Changing a minibinder against probable cyclic pyranopterin monophosphate synthase

The target, probable cyclic pyranopterin monophosphate synthase from Pyrococcus horikoshii: MVGGLTHVDEKGVKMVEIGYKDVVFRKAVAKGRIKLKPETVKLIKEGKIEKGNVLATAQIAGILAVKRTPELIPLCHPIPITGVDITFDFGEDYIEVTCEVRAYYKTGVEMEALTGVTVALLAIWDMVKAVEKDEKGQYPYTRIENVHVVEKVKTHNSQ

The starting binder, 65 residues long: GVYIILDNKELDDLSLEPITLADGSKGFKITIIYLDLDSDSDDLEELEVEVPNNIINIRIRFDRR

Backbone model:
Amino acid sequence: MVGGLTHVDEKGVKMVEIGYKDVVFRKAVAKGRIKLKPETVKLIKEGKIEKGNVLATAQIAGILAVKRTPELIPLCHPIPITGVDITFDFGEDYIEVTCEVRAYYKTGVEMEALTGVTVALLAIWDMVKAVEKDEKGQYPYTRIENVHVVEKVKTHNSQ
Amino acid sequence: GVYIILDNKELDDLSLEPITLADGSKGFKITIIYLDLDSDSDDLEELEVEVPNNIINIRIRFDRR
């Protein structure tokens, strides 16, 4: 008979056992792009988006998403993240988001990096949606694309 | 641009809200709730940064050792 306590019997435990793996430095870098009308990119660069500061909002949303990845991707282990760095590059008709995540842990952090990128891109979309919509309320030009892992690093302790 | 660096702090929460700055122009306030890992205190601390809307380059970096 299972014990009936909040004891996680086998059905109450949702995470893979990883206690046997070494705790080492982990880094992952992910990138992605939001494709926008060139005039929207110009408005962002000029600080003229009415809803507020696009990149600040995206930065904050991405950092929070990294921290909350196990709430969003249920089978990811909660990882004590030790660092996050989110940066942006502009093209004529896109913004590229780069998210670097660092931790000392038993599993990699690529899902956290991907989550940070993805949510930062969604925040950009939300901030600019008023100027991206056509007269029918559709988004004929706006795309999130090329979300991918650029780099994973697993390094033994620097001792 | 505005760089906010949280060196050896554990981030608890971030928020952003629109404000009117003292000079009447539009801006926003970033609120950062964190635990200072170099302090003996376990109390959460708060940092508020007010930024004019015409500053488009904001970078928030945190590291925990």

The site spans a target helix bearing nonpolar A56, I60, I63 and L64, the preceding loop around G52 and N53, and a strand from T82 to T87. The binder lays side chains against the helix and pairs its last strand with the target's strand. All structures and binding outcomes here are computed predictions, with no experimental measurement behind them. Each trial alters the baseline, meaning the best design so far.

Trial 1 changes L to M at position 14, I to A at 55 and R to A at 64. Binder L14 rests on target I60, I63 and L64, while I55 and R64 form backbone hydrogen bonds with target N53 and T82, respectively. The set is computed to be neutral, so the baseline stays. The replacements keep these contacts, probably because methionine resembles leucine and backbone bonds need no long side chain.

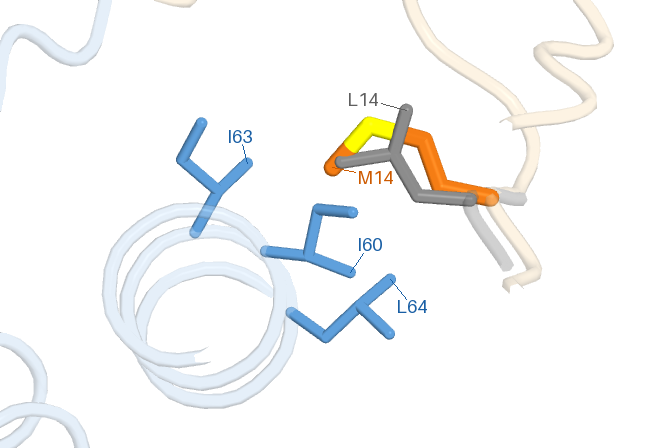
L to M at position 14, with the old side chain gray, the new one orange, and target I60, I63 and L64 blue. In every panel, a dashed line is a polar contact in that particular model; some don't hold up in repeat predictions, and the text doesn't count them.

Trial 2 changes L to W at position 14, I to N at 56 and R to V at 64. The old residues touch the target's helix, K45 and T82, respectively. This combination is computed to be unfavorable. The binder cannot be placed reliably, so crowding by the bulky tryptophan is only a guess.

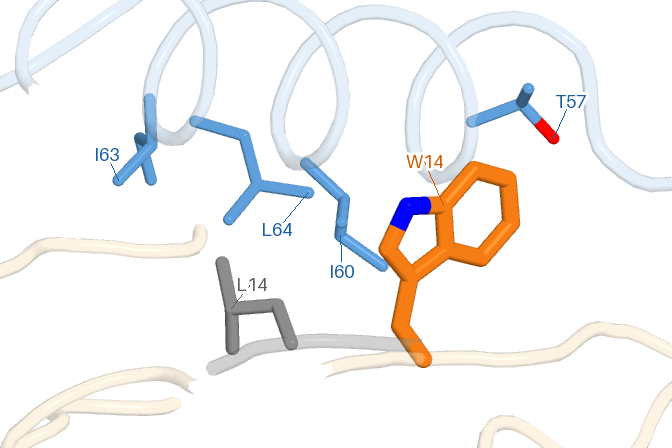
L to W at position 14, with target T57, I60, I63 and L64.

Trial 3 changes I to F at position 30, a strand residue lying against target I60. The change is computed to be unfavorable. F30 keeps that contact, but the binder's own I60 loses its hold on target Q59 and I60, suggesting that the ring displaces a neighbor.

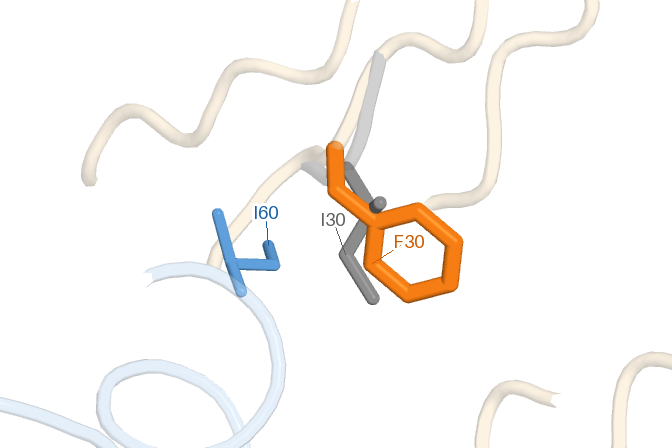
I to F at position 30, beside target I60.

Trial 4 changes L to M at position 14, on the target's nonpolar helix face, and F to M at 28, which touches target N53 and A56. Computed to be favorable, the pair enters the baseline. M14 keeps leucine's partners, M28 meets target G52 and N53, and binder P52 and N53 also engage that loop. Binder L16 shifts from target A56 to T57. Flexible methionine may fit the loop better than a rigid ring, though neither change is tested alone.

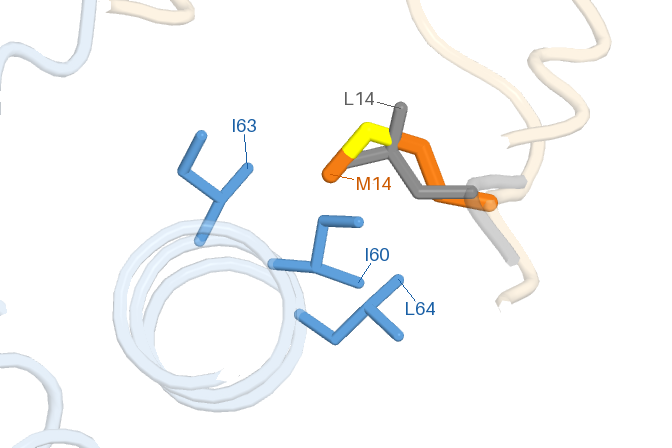
L to M at position 14, against target I60, I63 and L64.

Trial 5 changes N to H at position 53, R to L at 59 and R to V at 61. Binder N53 touches target G52, R59 forms a salt bridge with target D85 and touches T87, and R61 lies on target D85 near the like-charged R102. Together they are computed to be unfavorable. H53 hydrogen bonds to the backbone of target I49, E50 and G52, but L59 and V61 hardly reach the target strand. Losses along the strand may outweigh gains at the loop.

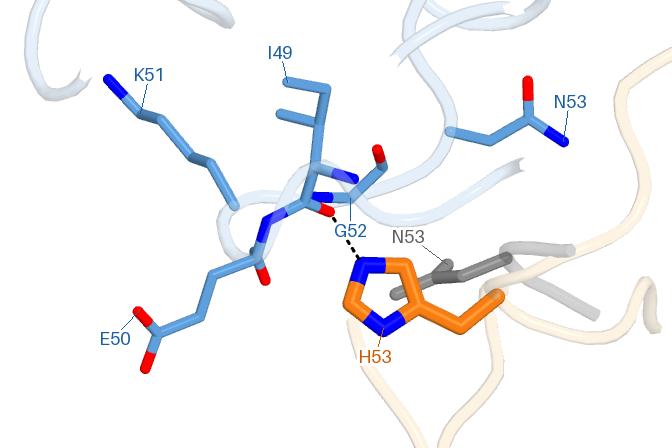
N to H at position 53, with target residues I49 through N53.

Trial 6 changes only R to L at position 59, the partner of target D85 and T87. The effect is computed to be neutral, and R59 stays. L59 merely grazes target Q59, so the salt bridge appears dispensable, and its loss alone is unlikely to explain trial 5.

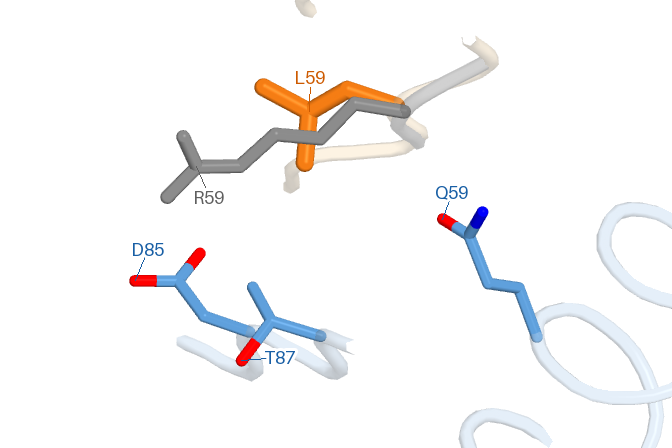
R to L at position 59, with target Q59, D85 and T87.

Trial 7 changes I to A at position 55, I to V at 58 and R to A at 64. Binder I58 touches target L55 and A56, and the three backbones bond to target N53, Q59 and T82, respectively. The result is computed to be favorable, and all three carry forward. The backbone bonds persist, V58 touches target A56 without L55, and binder R65 gains target T82 and Y104. Both alanines were in the neutral first trial, which hints that the smaller valine fits better, although the surrounding sequence differs.

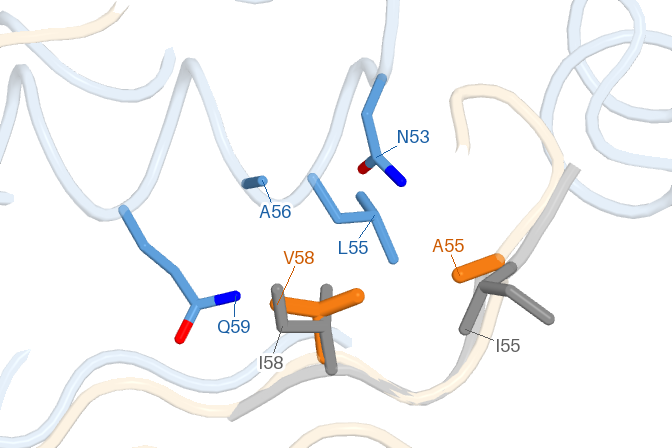
I to V at position 58 and I to A at 55, with target N53, L55, A56 and Q59.

Trial 8 changes D to S at position 63, where aspartate forms a salt bridge with target R102. This is computed to be slightly favorable, and S63 joins the baseline. Serine only brushes target T82, G83 and R102, and binder R65 loses its recent contacts. The contacts do not explain the gain.

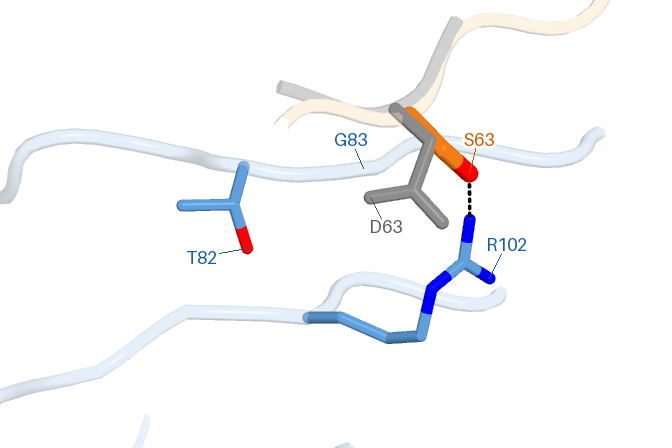
D to S at position 63, near target T82, G83 and R102.

Trial 9 changes D to L at position 13, N to L at 54 and R to N at 61. Binder D13 forms a salt bridge with target R68, N54 touches target G47, and R61 lies on target D85. The set is computed to be strongly unfavorable, with no dependable binding arrangement. Putting leucines at polar positions may be costly, but the blame cannot be divided.

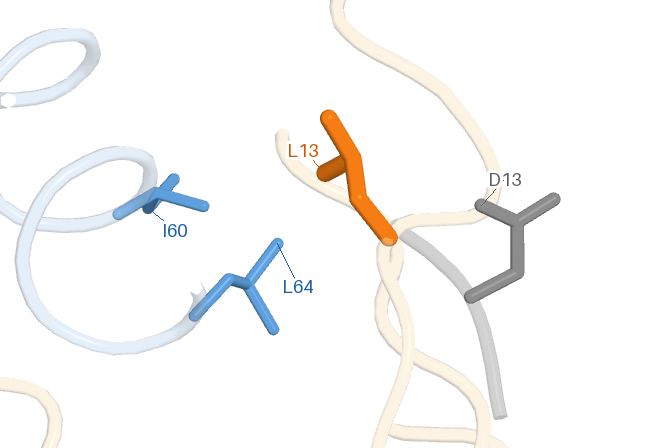
D to L at position 13, with the old binder overlaid on the new pose and target I60 and L64 drawn.

Trial 10 changes V back to I at position 58, against target A56, and S to A at 63, at the edge of target T82, G83 and R102. The pair is computed to be unfavorable. Local contacts hold, but binder D13 loses its salt bridge and F62 leaves target I63, despite gains elsewhere. The extra bulk at 58 may nudge the binder, or serine's hydroxyl may matter.

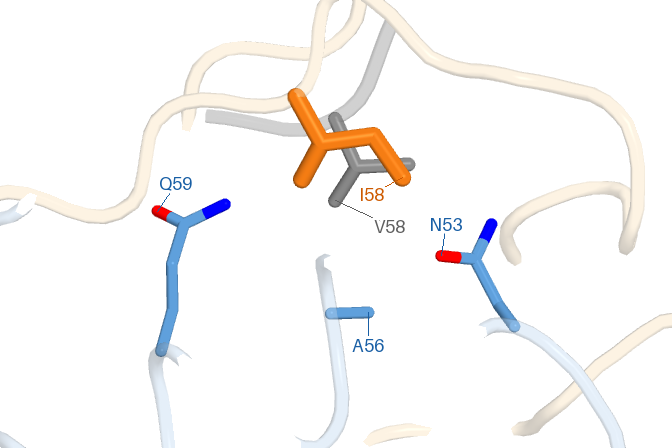
V to I at position 58, with target N53, A56 and Q59.

Trial 11 changes A to K at position 64, which touches target T82 and pairs with its backbone. Lysine is computed to be slightly unfavorable. The pairing survives, while binder R61 gains a salt bridge to target D85 but also nears target R102. Added positive charge may suit this region poorly, though the starting arginine at 64 was never tested alone.

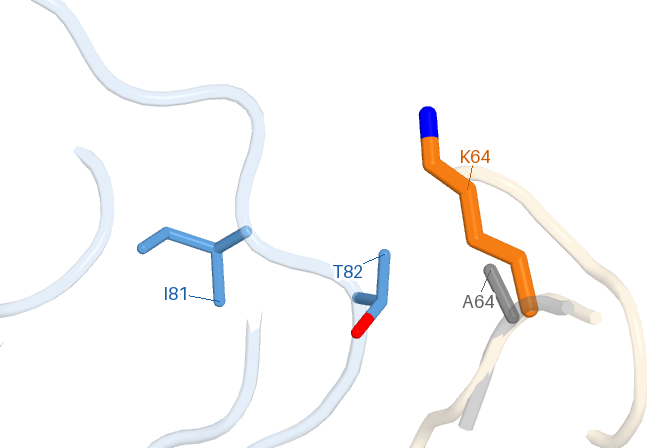
A to K at position 64, beside target I81 and T82.

Trial 12 changes L to Q at position 11, P to Q at 52 and I to L at 56. Binder L11 rests on and hydrogen bonds to target K67, P52 bonds through its backbone to target N53, and I56 skims the region around target K45. The outcome is computed to be strongly unfavorable. No trustworthy placement emerges, so lost leucine packing or proline rigidity is a tentative explanation.

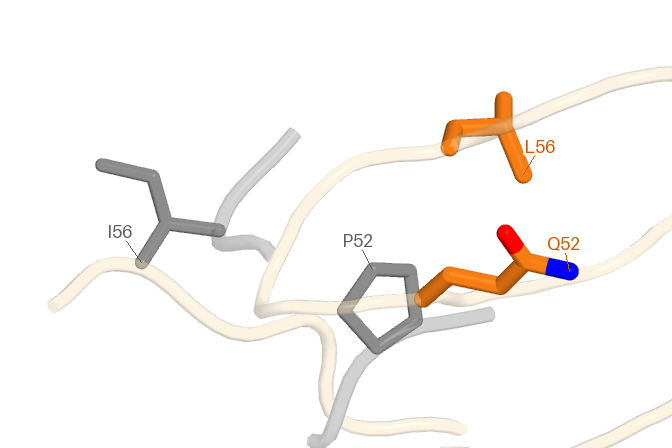
I to L at position 56 and P to Q at 52, with the old binder overlaid on the new pose and no target residue near enough to draw.

Trial 13 changes N to Y at position 53, a loop residue touching target G52. Tyrosine is computed to be unfavorable. It keeps that contact and adds a backbone bond to target N53, but binder M28 and N54 lose their contacts with the target loop. As with histidine in trial 5, a ring here may gain bonds at its neighbors' expense.

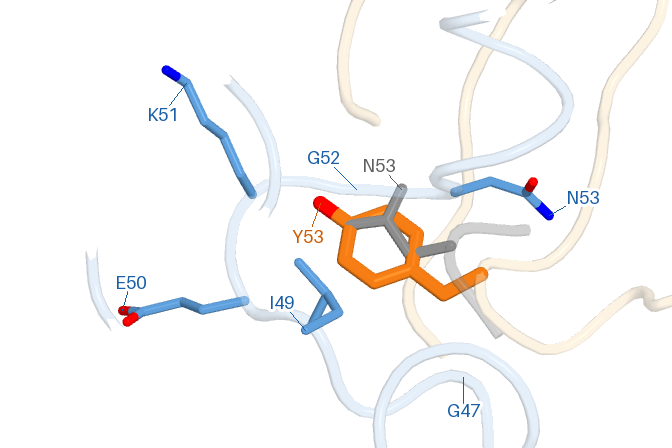
N to Y at position 53, with target G47 and I49 through N53.

Trial 14 changes I to T at position 56, V to I at 58 and S to A at 63. Binder V58 sits on target A56, while I56 and S63 make only glancing contact. These changes are computed to be unfavorable. The new residues keep the same partners, but binder F62 again leaves target I63, now touching I81. The echo of trial 10 points to the shared changes at 58 and 63 without separating them.

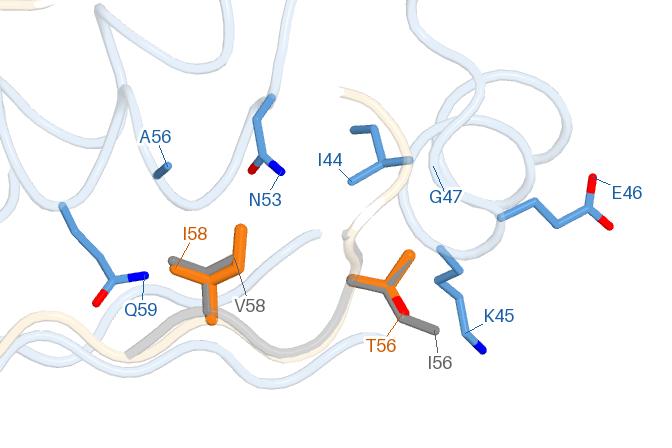
I to T at position 56 and V to I at 58, with target I44 through G47, N53, A56 and Q59.

Trial 15 changes I to F at position 30, which still touches target I60 in the present baseline. This time it is computed to be strongly unfavorable. F30 reaches target A56 as well, but binder L16 loses target I60, and binder I60 stops resting against target Q59. Again, the ring seems to disturb the packing around it.

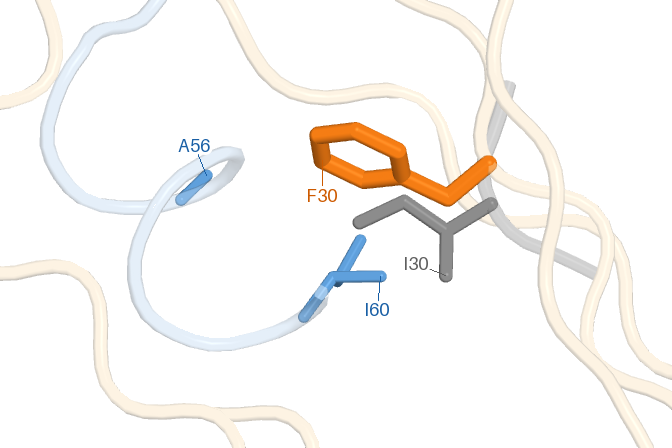
I to F at position 30, with target A56 and I60.

The best design is the baseline from trial 8, carrying M14, M28, A55, V58, S63 and A64. It is computed to be far more favorable than the start, with moderate confidence in its predicted interface.

Its sequence: GVYIILDNKELDDMSLEPITLADGSKGMKITIIYLDLDSDSDDLEELEVEVPNNAINVRIRFSAR

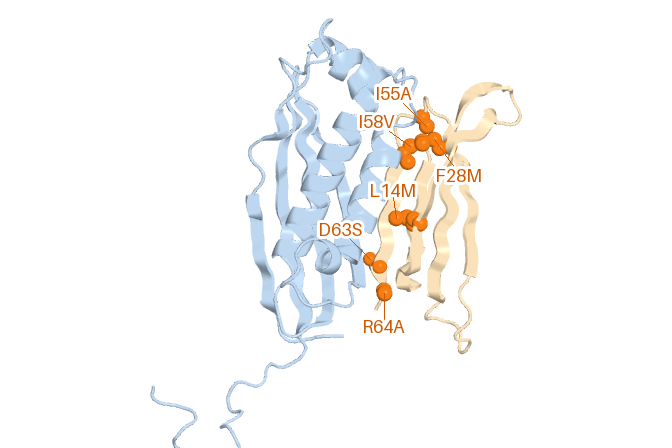
The final complex, with the target pale blue, the binder pale orange and side chains that differ from the start as orange spheres.

For this target, the predictions favor nonpolar side chains over the helix, supplied by binder M14, L16, I30, V58, I60 and F62, with flexible M28 beside the target loop. Backbone hydrogen bonds from binder positions 11, 52, 55, 58, 60, 62 and 64 carry much of the rest, and alanine suffices at 55 and 64. Serine is slightly preferred to aspartate at 63, and the salt bridge from 59 appears optional. The predictions discourage aromatic rings at 30 and 53, isoleucine at 58 combined with alanine at 63, and, mildly, lysine at 64. They also favor keeping binder L11, D13, P52, N54, I56 and R61, although that evidence comes only from grouped changes.